The target was the ribosomal silencing factor RsfS from Thermodesulfobacteriota, a member of a family that keeps bacterial ribosomal subunits from joining. Its site combined helical surfaces with neighbouring loops.

The target sequence was: MSSRVKREALATKKTVLKPEDLARLMAQLALNKKVHDLVIIDVRGLSSYADFILVASARSARHVQGVADYLEEELYRENITPLGIEGTDEGQWVLMDYGDVVFHLFFEPVREFYDIEGLWMDATRIKPEDWGLVLAEPTEEDENK

The starting binder, a 120-residue nanobody, was: QLQLVESGGGLVQPGGSLRLSCEASGFTVGSYAMGWYRQAPGKQRELVAYIFFVGLIIYADSVKGRFTISRDNAKNTVYLQMNSLRPEDTAIYYCAKSQGGQPSRSKNYWGKGTPVTVSS

Folding the sequences together gives this model.
């Protein structure tokens, strides 16, 4: 089955979220886990396989793994499943492909080395505040010293 | 033992405002995705506003900028603030608890509904 036919079948059967709403949901989940330097890239008209690319950093390989696990779990609760997830075991660079939205999550130093954002220099960046996204609030653990 | 009790509906003139309330019992509203839906005479029930478990909110295009969904976990209540009401907003409004999945694919637990009429 071609990827186009497979994506069309998934859109009619598994998800009713617009690509923008899926990207908003994934971005909010990542922010809830305190990722850094989140960039939202609108690639509609530039890519044949995705509508949005998300890129973010985490402070450690374990933080990367924790964010990836959380996103997958919470999206599964909403009956949203990935086409593929790669890189979780190492926690250096995780790719989470949800079709309309692809998320690149890096251990921070690895992000600077690969410059994935450079592939999309011509694409529009979307500010999280324009999508109503909220940064995670401090937890009791964060405030107890 | 689950209950959803909507209130706050009524008759209002175009341009007016109403605040609907949905008080839940038998579960904690903050632990589930919750939604407001509406059904006009002769039409299918449609999504109005939806709040995911993690707090992200989506709205139907026809109500964006005019309606606001919110929840108060202390009161176990979900609200729909409706501003700039139009005659086409006339419907019975239903509160719903999602049983999982996305808004249009969810099997919902429904309240009994509260009627809203927008007429001059």
């Amino acid at each position: 089955m071609s990827s186009r036919v497979k994506r069309e079948a998934l859109a009619t059967k598994k998800t009713v979220l617009k690509p923008e709403d899926l990207a908003r949901l994934m971005a909010q989940l990542a922010l809830n886990k305190k990722v850094h330097d989140l960039v939202i890239i609108d690639v509609r008209g530039l890519s044949s396989y995705a509508d949005f690319i998300l890129v973010a950093s985490a402070r450690s390989a374990r933080h990367v793994q924790g964010v990836a696990d959380y996103l997958e779990e919470e999206l599964y609760r909403e009956n949203i499943t990935p086409l593929g997830i790669e890189g979780t075991d190492e926690g250096q660079w995780v790719l989470m492909d949800y079709g309309d939205v692809v998320f690149h999550l890096f251990f921070e130093p690895v992000r600077e080395f690969y410059d994935i954002e450079g592939l999309w220099m011509d694409a529009t960046r979307i500010k999280p505040e324009d999508w109503g996204l909220v940064l995670a609030e401090p937890t009791e653990e964060d405030e107890n010293k | 033992q689950l209950q959803l009790v909507e209130s706050g509906g009524g008759l209002v003139q175009p341009g007016g405002s109403l605040r609907l309330s949905c008080e839940a019992s038998g579960f904690t509203v903050g632990s589930y995705a919750m939604g407001w839906y509406r059904q006009a005479p002769g039409k299918q029930r449609e999504l109005v506003a939806y709040i995911f478990f993690v707090g992200l909110i989506i709205y139907a295009d026809s109500v964006k900028g005019r309606f606001t969904i919110s929840r108060d976990n202390a009161k176990n209540t979900v609200y729909l603030q409706m501003n700039s009401l139009r005659p086409e907003d006339t419907a019975i409004y239903y509160c719903a608890k999602s049983q999982g999945g996305q808004p249009s694919r969810s099997k919902n637990y429904w309240g009994k509904g509260t009627p809203v009429t927008v007429s001059s």

Numbering is sequential along each chain and follows no antibody scheme. On the target, a loop from K13 to K18 led into a helix bearing D21, R24, L25, Q28 and L29. Another helix presented E74, R77 and E78, followed by the loop residues N79 and I80. All structures and effects on binding were computational predictions, and none was measured.

Round 1 combined F53->K and L56->H in the binder's CDR2 with S104->G in CDR3, giving a variant predicted to bind less avidly than the starting design, the initial template. F53 had rested against target E74 and R77, and L56 against R24 and L25, while S104 had no steady partner. The variant could not be placed reliably, so contacts could not explain the loss.

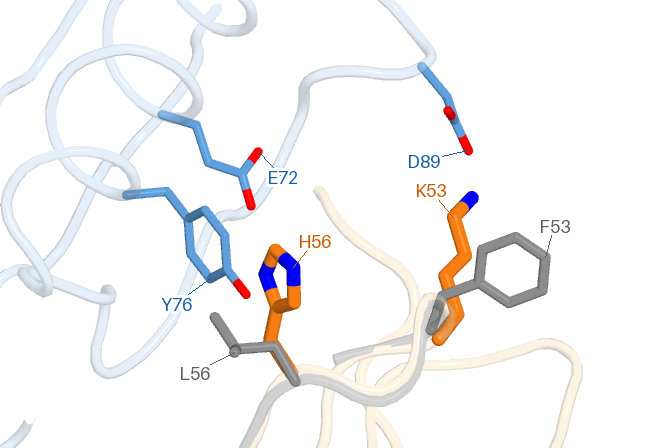
L56->H and F53->K are shown near target E72, Y76 and D89, with the old binder overlaid on the new pose, old side chains gray, new ones orange and target residues blue. The close-ups each come from a single predicted structure, whose polar contacts are dashed; the text counts only contacts that most of the models share.

Round 2 made F53->R alone, and the modelled variant seemed to bind far more strongly than the template. Where phenylalanine had only packed, arginine formed a salt bridge with target E74 and still lay against R77. The new ion pair probably outweighed any repulsion from R77, since the flat charged groups of arginines can tolerate close approach. This variant became the template.

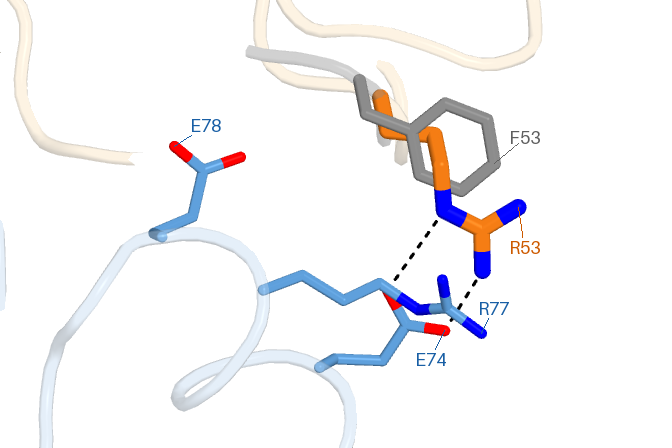
F53->R is shown with target E74, R77 and E78.

Round 3 set F52->Y against the template, and predicted binding was far weaker. In CDR2, F52 had nestled among target L17, L25 and E78, whereas tyrosine yielded no dependable pose. A buried hydroxyl needs both room and a hydrogen-bond partner, and this leucine-lined spot may have denied it either one.

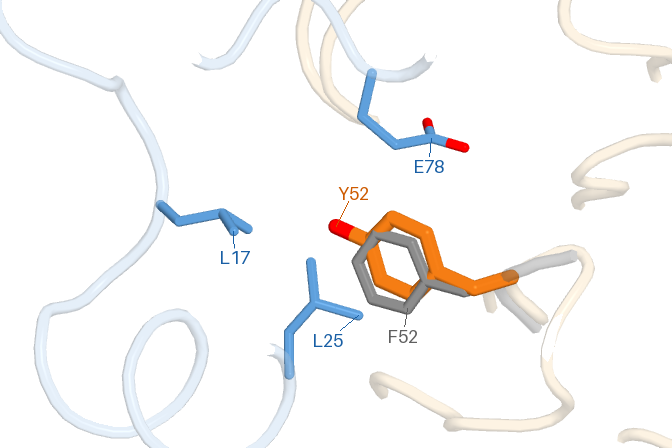
F52->Y is shown with target L17, L25 and E78.

In round 4, the binder carrying Q102->P in CDR3 was, as modelled, a much weaker partner. Glutamine had touched target T15, V16 and I80 and hydrogen-bonded to the backbone of V16 and L17. Proline kept no lasting contact, plausibly because it cannot donate a hydrogen bond and restricts the shape of a loop.

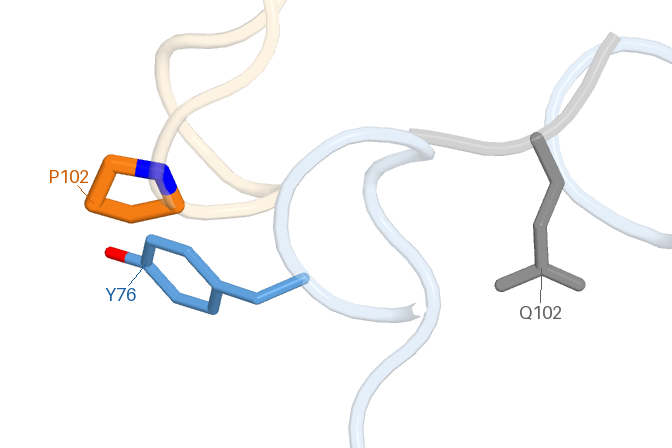
Q102->P is shown near target Y76, with the old binder overlaid on the new pose.

Round 5 brought R53->Q, L56->V and I57->L, and computed binding compared unfavorably with the template. Q53 merely grazed target E74, giving up the salt bridge. V56 met L25 and Q28 instead of R24 and L25, while L57 preserved the backbone hydrogen bond to R24. In CDR3, Q102 gained a backbone bond to target E78, and R105 left V16. The missing ion pair was a plausible cause, though not an isolated one.

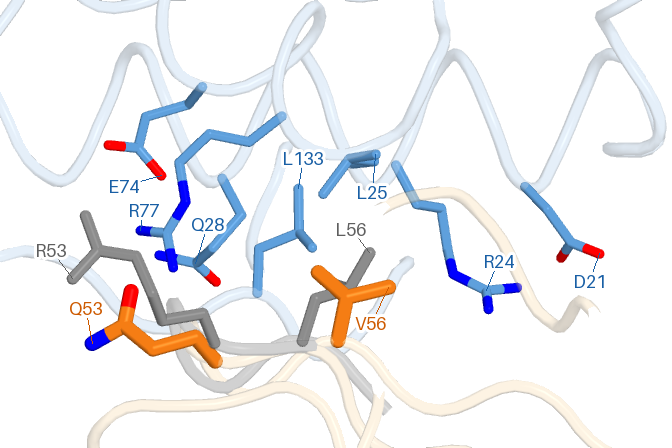
L56->V and R53->Q are shown with target R24, L25, Q28, E74 and R77.

Round 6 introduced I57->E, I58->N and S104->F, and the variant was expected to bind far less avidly. In the template, the I57 backbone bonded to target R24, I58 leaned on D21, and S104 brushed V16. No reliable complex emerged. Making this stretch of CDR2 polar and acidic near target D21 may have hurt, but so may the added bulk in CDR3.

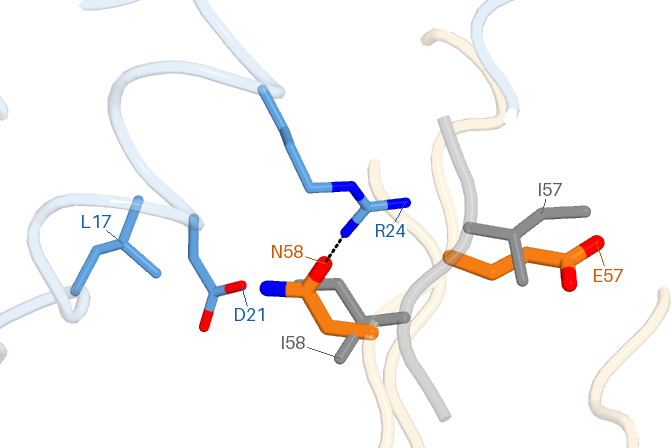
I58->N and I57->E are shown with target L17, D21 and R24.

Round 7 joined L56->E, I57->D and Q102->L, and the variant appeared in the prediction to bind far less strongly. Its placement was uncertain. Acids replaced the hydrophobic residues beside target R24 and L25, and a leucine side chain could not reproduce glutamine's hydrogen bonds to the V16 and L17 backbone. Either change could have been costly.

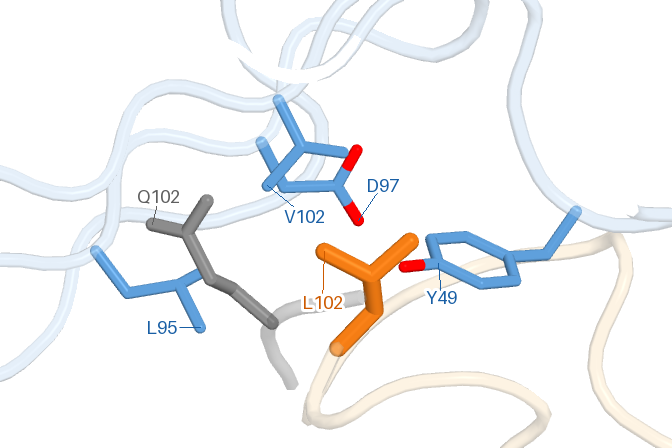
Q102->L is shown near target Y49, L95, D97 and V102, with the old binder overlaid on the new pose.

Round 8 compared Q102->F with the template, and predicted binding was tighter. Phenylalanine surrendered the side-chain hydrogen bonds but packed against target T15 and L17, while its backbone bonded to E78. The binder's framework also engaged, with Q44 against target K13 and the R45 backbone bonded to A11 and K13. These gains apparently outweighed the loss of F52 and P103 contacts with target L17, and of R105 contact with V16. The template now carried R53 and F102.

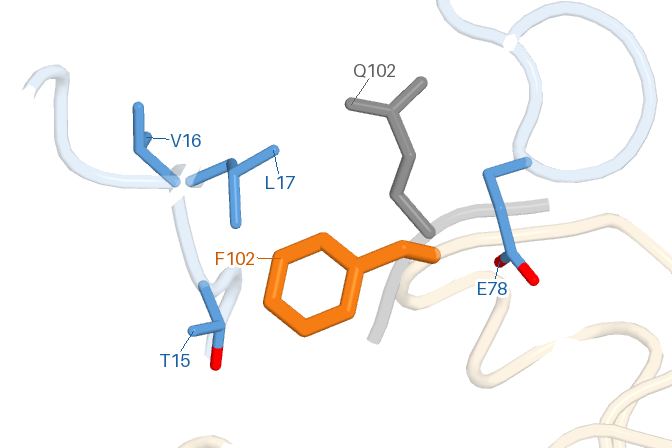
Q102->F is shown with target T15, V16, L17 and E78, with the old binder overlaid on the new pose.

In round 9, the variant with Y50->N, F52->Y and G101->H was modelled as a far weaker binder. Y50 had hydrogen-bonded to target E78, F52 had lain against L25 and E78, and G101 had skimmed R77, E78 and N79. No trustworthy pose showed what replaced these contacts. F52->Y had already been harmful alone, so the result said little about its companions.

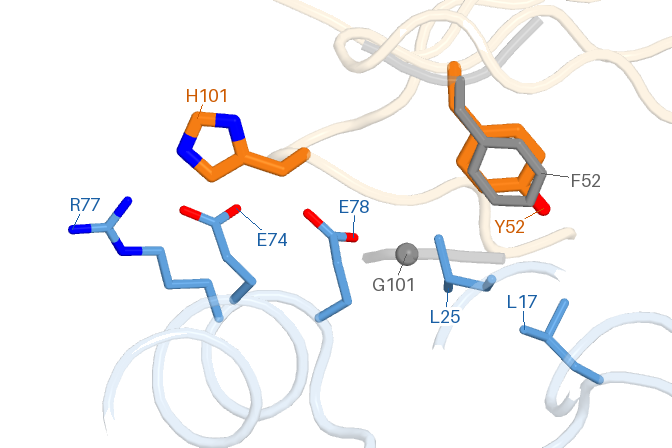
F52->Y and G101->H are shown with target L17, L25, E74, R77 and E78, with the old binder overlaid on the new pose.

Round 10 made P103->I, and computed binding was comparable to that of the template. Proline had rested on target T15, whereas isoleucine lightly touched T15, E78, N79 and I80 in a shifted pose. Binder F102 gained contact with target V16, but Q44 and R45 lost their hold around A11 and K13. The exchange seemed even, and the template was kept.

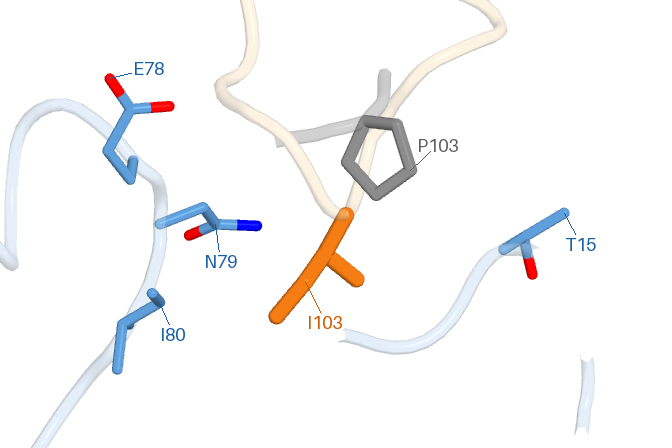
P103->I is shown with target T15, E78, N79 and I80.

Round 11 combined F52->Y, L56->K and I58->P, and the variant was predicted to bind much less avidly. The original residues had together covered target D21, R24, L25 and E78, and their replacements gave no settled pose. Beyond the tyrosine, lysine may have been repelled by target R24, and proline may have distorted the binder's backbone.

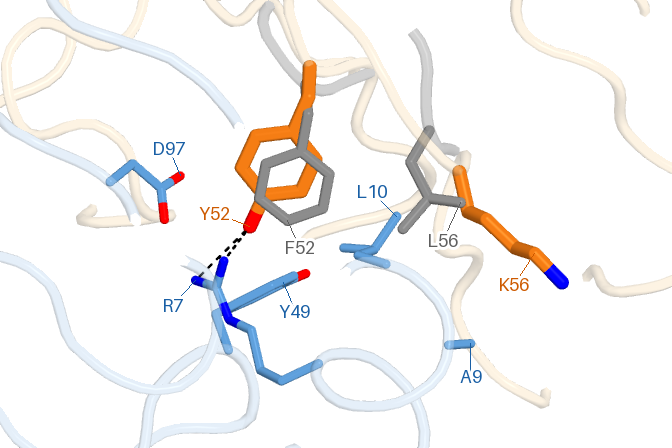
L56->K and F52->Y are shown near target R7, A9, L10, Y49 and D97, with the old binder overlaid on the new pose.

Round 12 tried F52->L, L56->K and R105->E, and modelled binding again seemed far weaker. The mutations removed the aromatic ring beside target L25 and E78, put a positive charge where leucine had met R24, and reversed the charge of the residue touching K14. Without a reliable pose or separate variants, their effects could not be untangled.

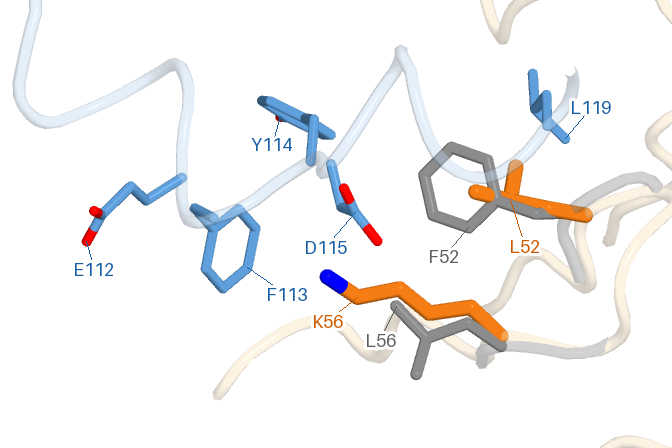
L56->K and F52->L are shown near target E112, F113, Y114 and D115, with the old binder overlaid on the new pose.

Round 13 set G101->I against the template, and predicted binding was far weaker. Glycine had only skirted target R77, E78 and N79, whereas isoleucine packed against V16 and bonded through its backbone to E78. Binder Y50 and Q99 gained contacts with target E78 and N79, respectively, but the framework contacts with A11 and K13 disappeared. Round 10 had lost those without penalty, so the contacts did not explain so large a fall.

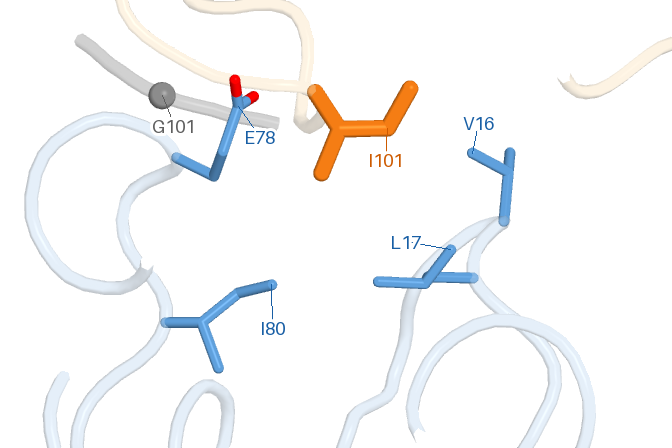
G101->I is shown with target V16, L17, E78 and I80, with the old binder overlaid on the new pose.

In round 14, the variant with G101->I, F102->Q and P103->I was, as modelled, a stronger binder. I101 took over the former role of F102, packing against target T15 and L17 and bonding through its backbone to E78. The restored Q102 reached the L17 backbone with its side chain, lay against I80, and used its own backbone to bond with K14, E78 and N79. Position 103 moved from target T15 to N79. Elsewhere, binder Y50 gained packing against E78, while R45 lost its backbone bonds and E46 its contact with K13.

Neither isoleucine had helped alone, which suggested that the mutations worked together. Perhaps I101 and F102 had competed for the same patch in round 13. This variant became the template.

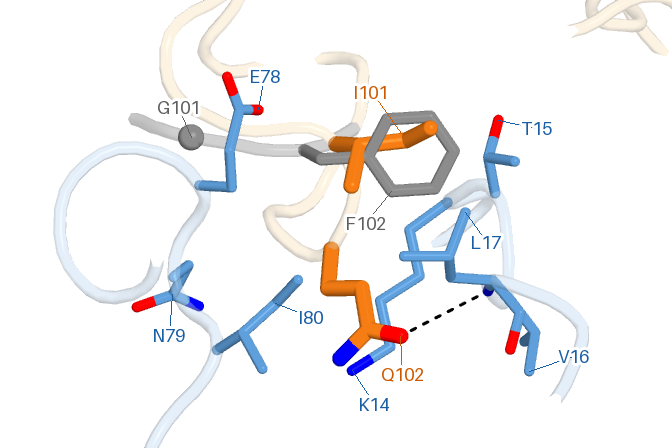
F102->Q and G101->I are shown with target K14, T15, L17, E78, N79 and I80.

Round 15 brought L56->F, I101->G and R105->E, and computed binding compared unfavorably with the template. F56 retained target R24 and L25 and added Q28. G101 gave up T15, L17 and E78 for a backbone bond to R77, and E105 lost arginine's contacts with K13 and K14. Although binder V54 and I58 gained packing, I57 lost its bond to target R24, and Q102 let go of E78 and I80. A loosened CDR3 was a reasonable explanation, but no single mutation could be blamed.

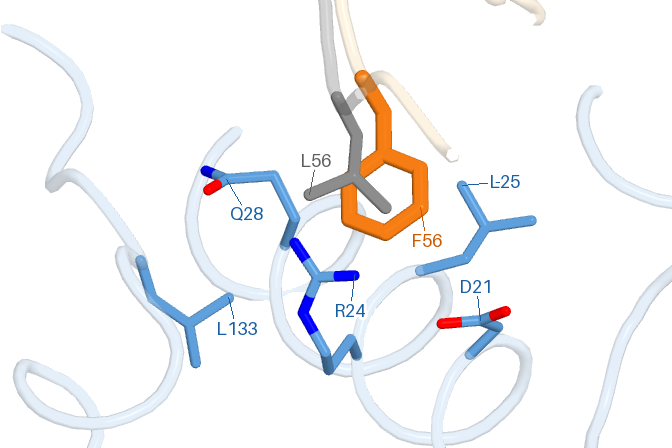
L56->F is shown with target D21, R24, L25, Q28 and L133.

The best design overall was that of round 14. It differed from the start by F53->R, G101->I and P103->I, and was predicted to bind far better, with a confidently modelled interface.

Its sequence was: QLQLVESGGGLVQPGGSLRLSCEASGFTVGSYAMGWYRQAPGKQRELVAYIFRVGLIIYADSVKGRFTISRDNAKNTVYLQMNSLRPEDTAIYYCAKSQGIQISRSKNYWGKGTPVTVSS

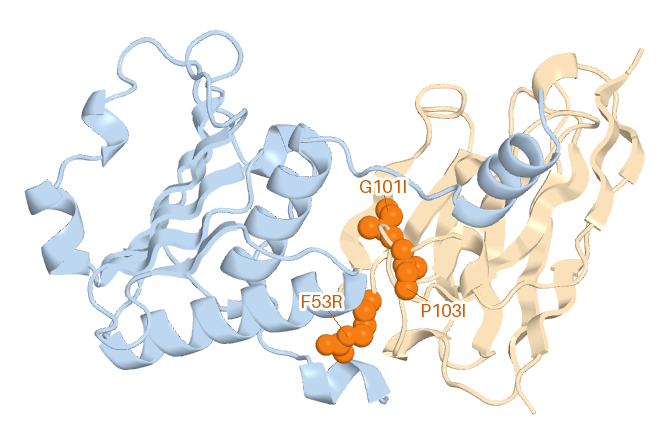
The whole final complex is shown with the target pale blue, the binder pale orange and the side chains that differ from the start as orange spheres.

The predictions favored a binder that covered the target's helices with CDR2 and its loops with CDR3. In CDR2, they favored arginine at 53 to pair with target E74, and phenylalanine at 52 against L17, L25 and E78. Binder Y50 bonded to target E78, and hydrophobic residues at 54 and 56 to 58 lined the helix from D21 to L29, though none of these was tested alone. In CDR3, they favored one large hydrophobic side chain against target T15 and L17, best supplied by I101 alongside a hydrogen-bonding Q102, with I103 on target N79 and R105 beside K13 and K14. They disfavored tyrosine at 52, proline at 102, and isoleucine at 101 next to F102 and P103. Charged or polar residues at 56 to 58 also fared poorly, although only in combinations that left their individual effects uncertain.